Engineer: What is the starting design, and how does it sit?

Analyst: It is a nanobody against a winged helix DNA-binding domain-containing protein from Polynucleobacter. The structures and every gain or loss in binding are computed, with no measurement to confirm them.

Engineer: The target sequence is MKKVHIKNIDKLIGLRGLLDKRLYSGHALITYDLILDILKAHLEGRQLTIKELCTGSIRSTVNTRKHINFLIDDGWIELSNGIHDKRHRLVHATDKLIHLVDGILTSSTALNNLVN

The starting binder, numbered sequentially rather than by an antibody scheme, is EVQLQASGGGFVQPGGSLRLSCAASGYTLSYYAMGWFRQAPGKEREFVSAITATSDGTTYYADSVKGRFTISRDNSKNTVYLQMNSLRAEDTATYYCAPVYRDNSGLWYPRNKYWGQGTQVTVSS

Predicted starting complex, target first:
Amino acid sequence: MKKVHIKNIDKLIGLRGLLDKRLYSGHALITYDLILDILKAHLEGRQLTIKELCTGSIRSTVNTRKHINFLIDDGWIELSNGIHDKRHRLVHATDKLIHLVDGILTSSTALNNLVN
Amino acid sequence: EVQLQASGGGFVQPGGSLRLSCAASGYTLSYYAMGWFRQAPGKEREFVSAITATSDGTTYYADSVKGRFTISRDNSKNTVYLQMNSLRAEDTATYYCAPVYRDNSGLWYPRNKYWGQGTQVTVSS
Repeated sequence: MKKVHIKNIDKLIGLRGLLDKRLYSGHALITYDLILDILKAHLEGRQLTIKELCTGSIRSTVNTRKHINFLIDDGWIELSNGIHDKRHRLVHATDKLIHLVDGILTSSTALNNLVN
Repeated sequence: EVQLQASGGGFVQPGGSLRLSCAASGYTLSYYAMGWFRQAPGKEREFVSAITATSDGTTYYADSVKGRFTISRDNSKNTVYLQMNSLRAEDTATYYCAPVYRDNSGLWYPRNKYWGQGTQVTVSS
């Protein structure tokens, strides 16, 4: 495949590297998956509950809750009750997280193409 | 502080058209799914339309407006639009824009703290 496809892979690696530099000590591969799931739901405008996030088919259930709590404590994500159903805890990306990935989302044609 | 401003309302005869705009200061709309809601006097605020923040810009419409209204966004202008064609008396309402989310049943809700001022649309002979 051409140099353009290699640049797309480099951008994905760069996104992971950016997150790795800013995340809490002791984060794991599951932390990256959690952030991507949360960002995807955010961009789609899709509700995301803690239950849905914890039971994702590609994630270990071990320590998932611990990593969610670390992400909350560091201000990357936040929880809220649903506006019309207060029994559900919804997960949201914070402005801090959105601004962190802003440069990748707004300045990278390759990443924009991959999101499609 | 985030400020959302809906504009473009007015008086129009049935069958007419209006284009509403939603702009923000201090807030980058391109990162959020955005939507329009409306409220007629004495009625609850109801969902009109939504557009996702994904690059494909998927759109959603209430059944009552589907085929007549078109939501769009122009991220270079930090603006979301609602083109309203074939207007009817029942479209008379104050229209609001907000960042939104969709629940698991497919219903759209505002994210609550981002309500802006509305713009009045009146459809009358």

Which loops make contact?

Analyst: All three. In CDR1, Y31 lies against target I98, D102 and T106, while Y32 hydrogen-bonds to target D95. CDR2 covers target L43 and E44. In CDR3, R102 pairs its backbone with target G45 and Q47, and N104 hydrogen-bonds to target E52.

Engineer: Binder D103, in CDR3, only grazes target Q47. How does D103Y compare with the start?

Analyst: Its predicted affinity falls far short. The mutant has no reliable pose, so contacts cannot explain the loss, though a large ring may not fit here.

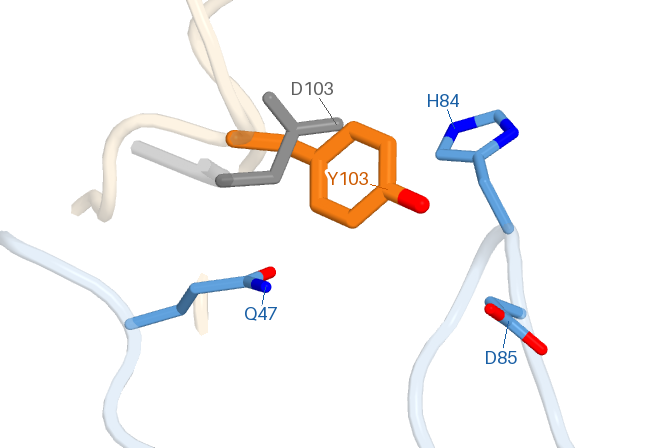
D103Y near target Q47, H84 and D85, with the old side chain gray, the new one orange and target residues blue. Dashes in these pictures mark polar contacts in a single prediction; the text follows the consensus of the predictions, so the two can differ.

Engineer: Binder P110, in CDR3, brushes target I83. Would P110M strengthen binding?

Analyst: No, predicted binding stays about the same. Methionine finds no lasting partner, and binder W108 leaves target G45. The proline seems dispensable, but the start remains the current lead.

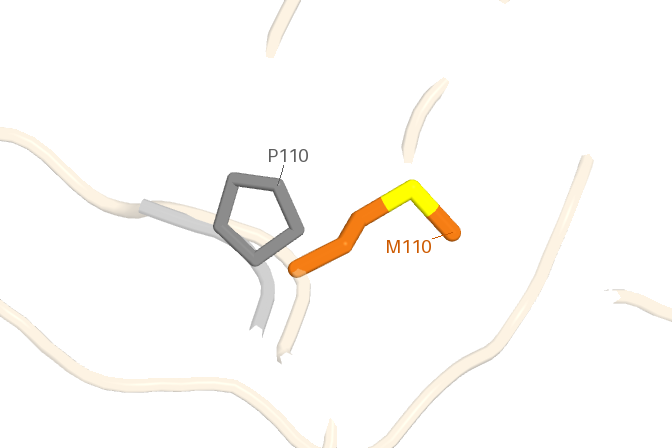
P110M, with no target residue near enough to draw.

Engineer: Binder T54, in CDR2, rests on target L43 and E44, and binder N112, in CDR3, skims target I83. Should T54A with N112L bind worse?

Analyst: Yes, it is predicted to bind worse, and its placement is uncertain. Alanine may give up the threonine's packing, but neither substitution can be blamed separately.

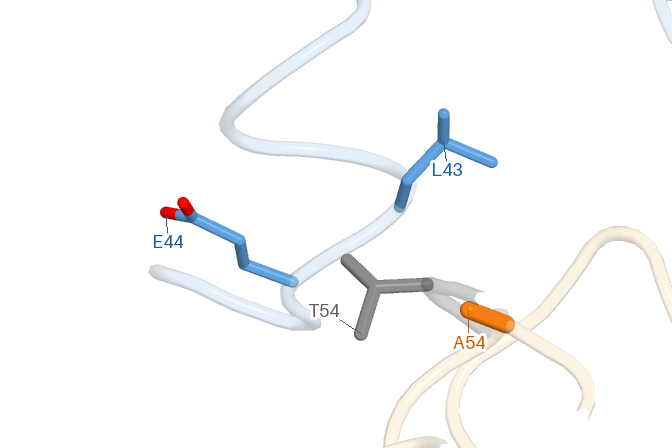
T54A beside target L43 and E44, with the mutant laid onto the earlier design's pose.

Engineer: In CDR2, binder A53 touches target L43 and shares a backbone hydrogen bond with it, while binder S55 has no regular partner. Would A53W with S55L be a step backward?

Analyst: Yes, predicted binding worsens greatly, and no dependable pose emerges. Tryptophan could crowd that close backbone pairing, although the leucine may contribute.

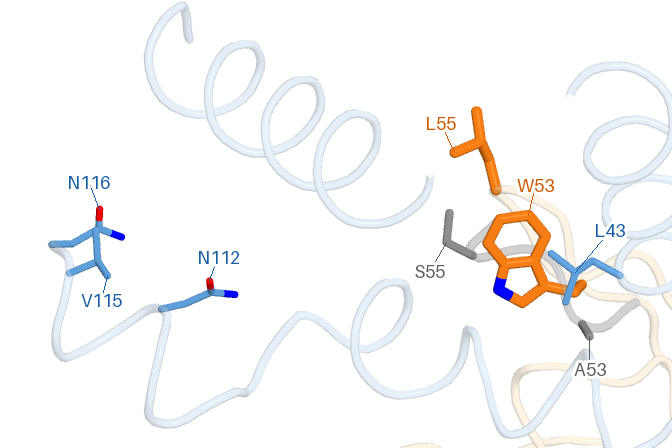
A53W and S55L with target L43, N112, V115 and N116.

Engineer: Binder Y109, in CDR3, leans on target H84, and binder N112 lightly meets target I83. Is Y109P with N112Y likely to be harmful?

Analyst: Yes, the prediction is a large loss, with no trustworthy pose. Proline removes an aromatic ring and constrains the backbone, which might distort CDR3, but this pair cannot separate the two effects.

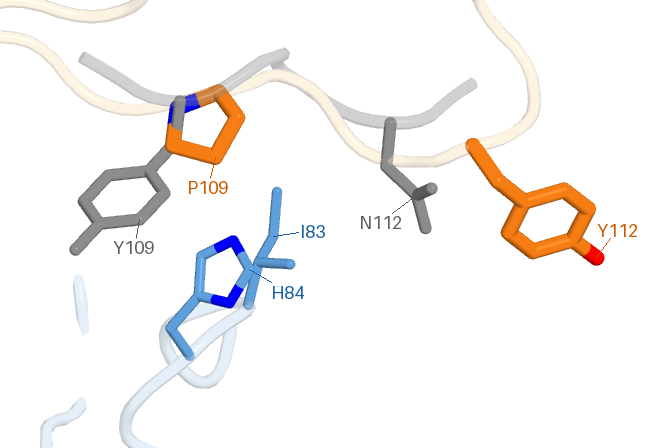
Y109P and N112Y near target I83 and H84, with the mutant laid onto the earlier design's pose.

Engineer: Binder Y31 contacts target I98, D102 and T106 and hydrogen-bonds to target D102 and H42. Binder D103 grazes target Q47. Does Y31W with D103S bind better?

Analyst: Yes, predicted binding goes up, and this becomes the current lead. W31 spreads across target L39, L43, I98, V101, D102 and L105, keeping a hydrogen bond to D102. S103 meets target H84, and binder Y101 gains packing and hydrogen bonds there too. The broad indole plausibly suits the hydrophobic helical patch, while the small serine may let CDR3 settle. Either or both could supply the gain.

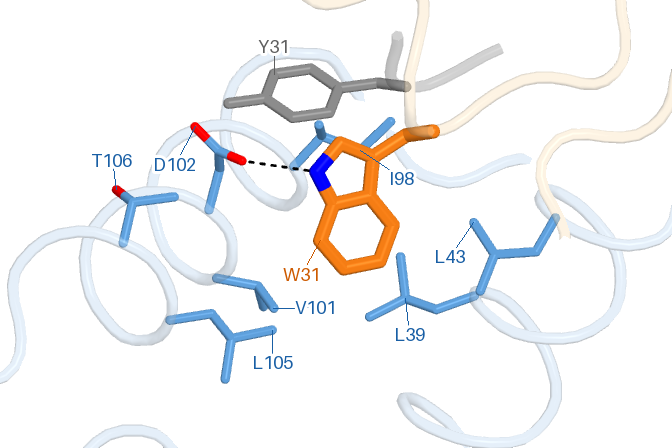
Y31W among target L39, L43, I98, V101, D102, L105 and T106.

Engineer: Binder Y101, in CDR3, now lies against target Q47, H84 and L90, hydrogen-bonding to H84 and the backbones of I83 and H84. Binder P110 rests on target I83. How does Y101L with P110M compare?

Analyst: It closely matches the current lead in predicted affinity and is not adopted. L101 contacts target G45, and M110 has no steady partner. Binder W31 loses target L39 and binder S103 loses target H84, but binder Y109 and R111 gain hydrogen bonds to target Q47 and H42, respectively. That rearrangement may offset the losses.

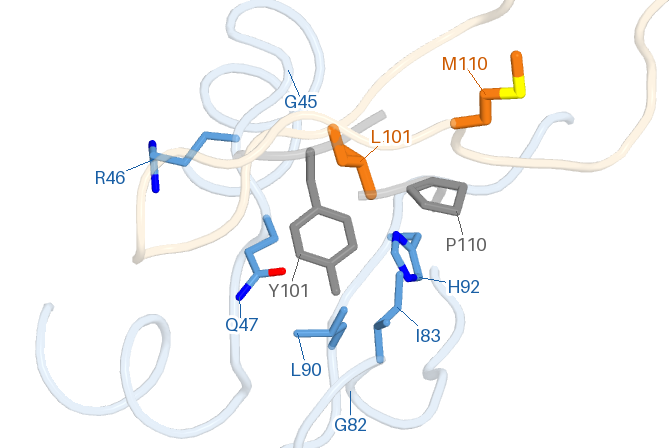
Y101L and P110M with target G45, R46, Q47, G82, I83, L90 and H92.

Engineer: If that same Y101, with its contacts from target Q47 to L90, became serine, would Y101S bind more strongly?

Analyst: No, it is predicted to weaken sharply. S101 only brushes target G45. Binder R111 again bonds to target H42, but binder W31, S103 and N104 each lose a contact. Since the leucine mutant holds up, serine probably lacks the necessary bulk.

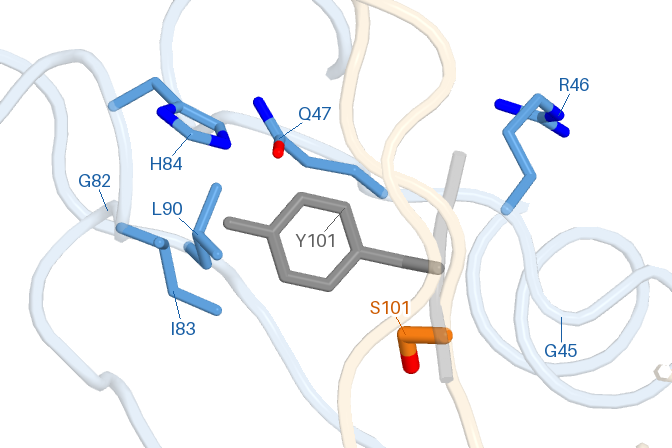
Y101S with target G45, R46, Q47, G82, I83, H84 and L90.

Engineer: Binder W31 covers the hydrophobic patch, and binder V100, in CDR3, just reaches target G45. Should W31R with V100L bind worse?

Analyst: Yes, far worse in the prediction, with no convincing pose. Arginine could in principle pair with target D102, but its charge likely suits the surrounding leucines, isoleucine and valine poorly. The share due to V100L is unknown.

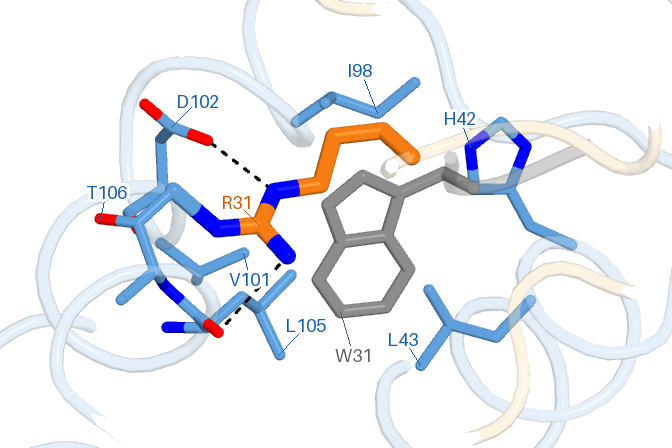
W31R amid target H42, L43, I98, V101, D102, L105 and T106.

Engineer: Binder A33, in CDR1, lightly touches target H42 through G45, and binder W108, in CDR3, sits against target G45. Would A33K with W108L be a step backward?

Analyst: Yes, modelled binding drops steeply, and the pose is unresolved. Lysine may be too long for a spot so near the target backbone, and leucine offers less surface than tryptophan. Either could be responsible.

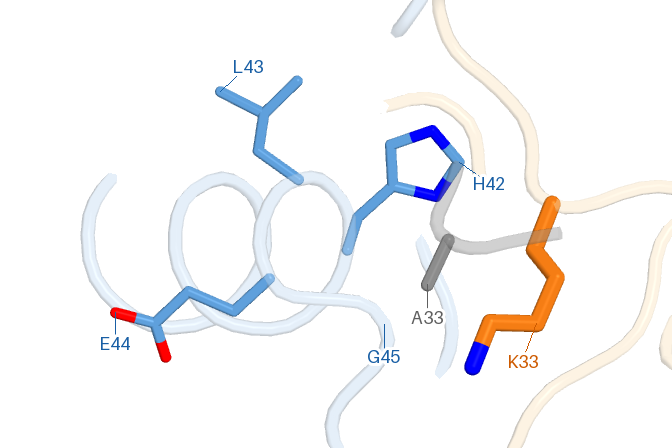
A33K beside target H42, L43, E44 and G45.

Engineer: Binder W31 reaches from target L39 and L43 across to L105. Is W31V alone likely to be harmful?

Analyst: Yes, it is expected to be very harmful. V31 touches only target L105 and T106, with a backbone hydrogen bond to target H42. Binder Y101 loses its hold on target H84, and new hydrogen bonds from binder T28 and R111 do not make up the difference. Hydrophobicity alone seems insufficient without the reach to span the patch.

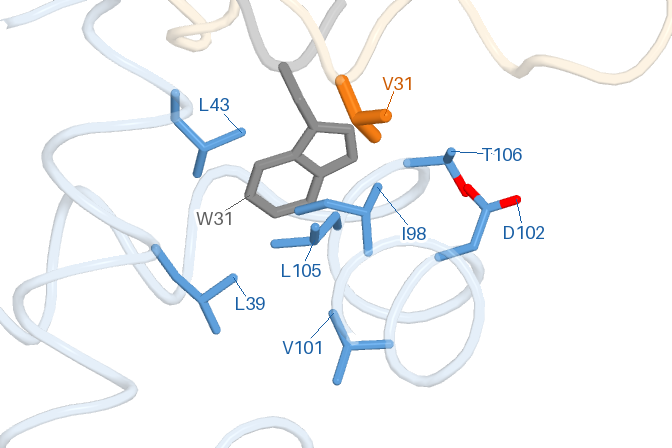
W31V with target L39, L43, I98, V101, D102, L105 and T106.

Engineer: Binder K113, in CDR3, contacts target I83 and sits near the similarly charged target K86. Does K113V improve binding?

Analyst: No, predicted binding stays about level, so the current lead stands. Valine keeps the I83 contact and removes the positive charge, which suggests that the repulsion costs little.

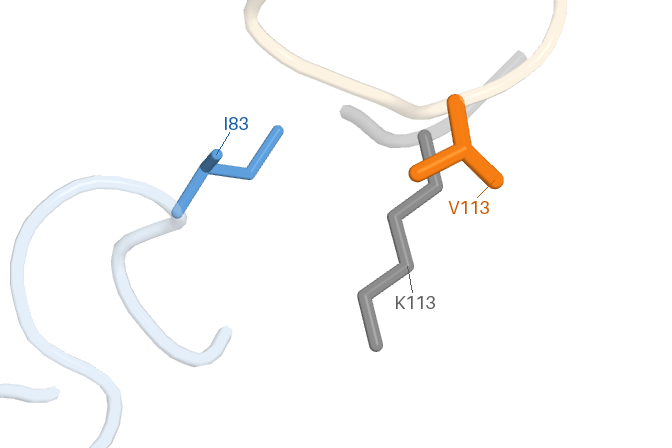
K113V next to target I83.

Engineer: Binder N112 still only skims target I83. How does N112Y alone compare with the current lead?

Analyst: It outperforms it in the prediction and becomes the current lead. Y112 lies against target H92, and binder K113 is no longer close to target K86. Given the neutral K113V result, the new ring contact is the likelier reason. This also points to the proline as the trouble in Y109P with N112Y, although that mutant has a different parent.

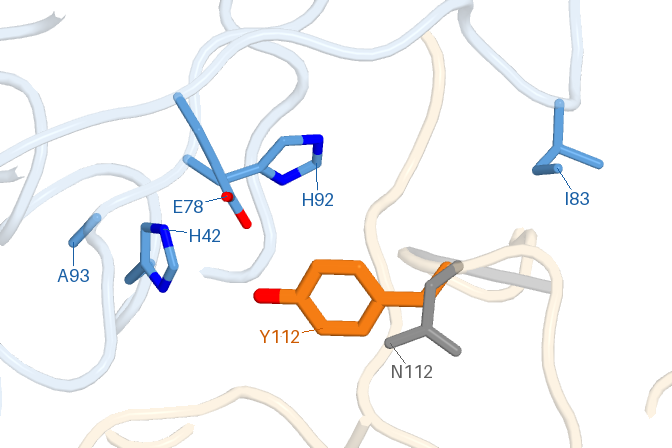
N112Y with target H42, E78, I83, H92 and A93.

Engineer: Binder W31 spans the helical patch, and binder Y112 meets target H92. Would W31Y with Y112L strengthen binding?

Analyst: No, it is predicted to weaken greatly. Y31 hydrogen-bonds to target H42 and D102 and keeps I98, but loses L39, L43, V101 and L105. L112 makes no lasting contact, and binder A33, Y101 and W108 each lose an interaction, while binder Y32 and R111 gain hydrogen bonds. Reduced packing at both substituted positions probably matters, in unknown proportions.

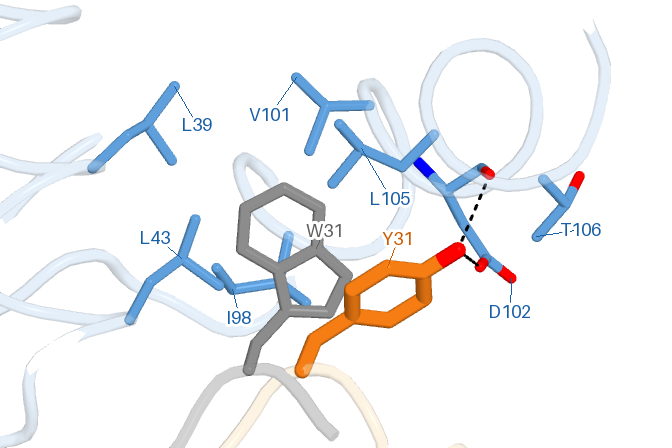
W31Y with target L39, L43, I98, V101, D102, L105 and T106.

Engineer: Binder Y101 touches target Q47, H84 and L90 and hydrogen-bonds around I83 and H84. Should Y101F bind worse?

Analyst: Yes, it is predicted to be worse than the current lead. F101 contacts target Q47, I83, L90 and H92 but makes none of those hydrogen bonds. Binder S103 leaves target H84, and CDR1 trades some contacts for others. The hydroxyl probably helps anchor the ring, yet it is not indispensable, since the leucine mutant with P110M matches its own parent through a different arrangement.

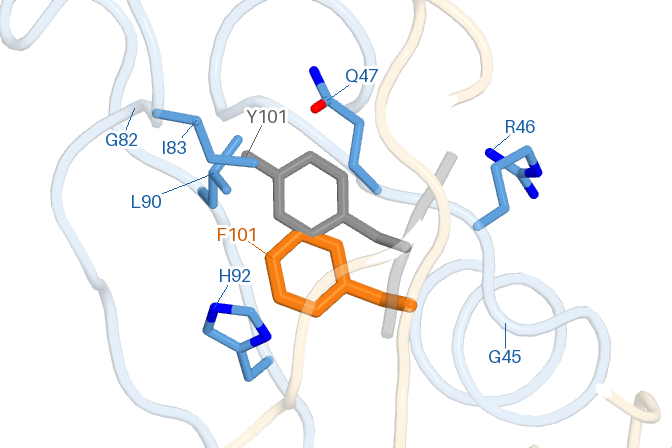
Y101F with target G45, R46, Q47, G82, I83, L90 and H92.

Engineer: Which design comes out best overall?

Analyst: The one carrying Y31W, D103S and N112Y. It is predicted to bind far better than the start, with moderate confidence in the interface. Its sequence is EVQLQASGGGFVQPGGSLRLSCAASGYTLSWYAMGWFRQAPGKEREFVSAITATSDGTTYYADSVKGRFTISRDNSKNTVYLQMNSLRAEDTATYYCAPVYRSNSGLWYPRYKYWGQGTQVTVSS

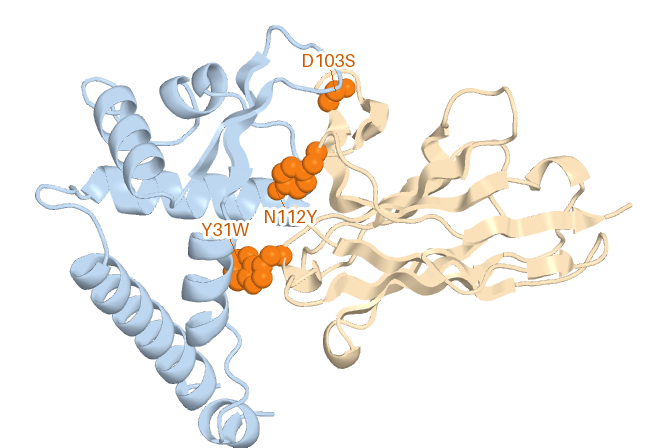
The final complex, with the target pale blue, the binder pale orange and the side chains that differ from the start as orange spheres.

Engineer: What does this target want from a binder?

Analyst: The predictions favor three aromatic contacts: tryptophan at binder 31 across target L39, L43, I98, V101 and L105, tyrosine at binder 101 bonding around target I83 and H84, and tyrosine at binder 112 against target H92. Between them, binder A33, A53, T54 and R102 pair their backbones with the target stretch from H42 to Q47.

They also favor keeping binder 33, 53 and 103 small and retaining T54, W108 and Y109, though that evidence comes mostly from paired substitutions. Binder 110 and 113 appear tolerant. The choices to avoid are a small or charged side chain at 31, serine or phenylalanine at 101, tyrosine at 103, and probably proline at 109.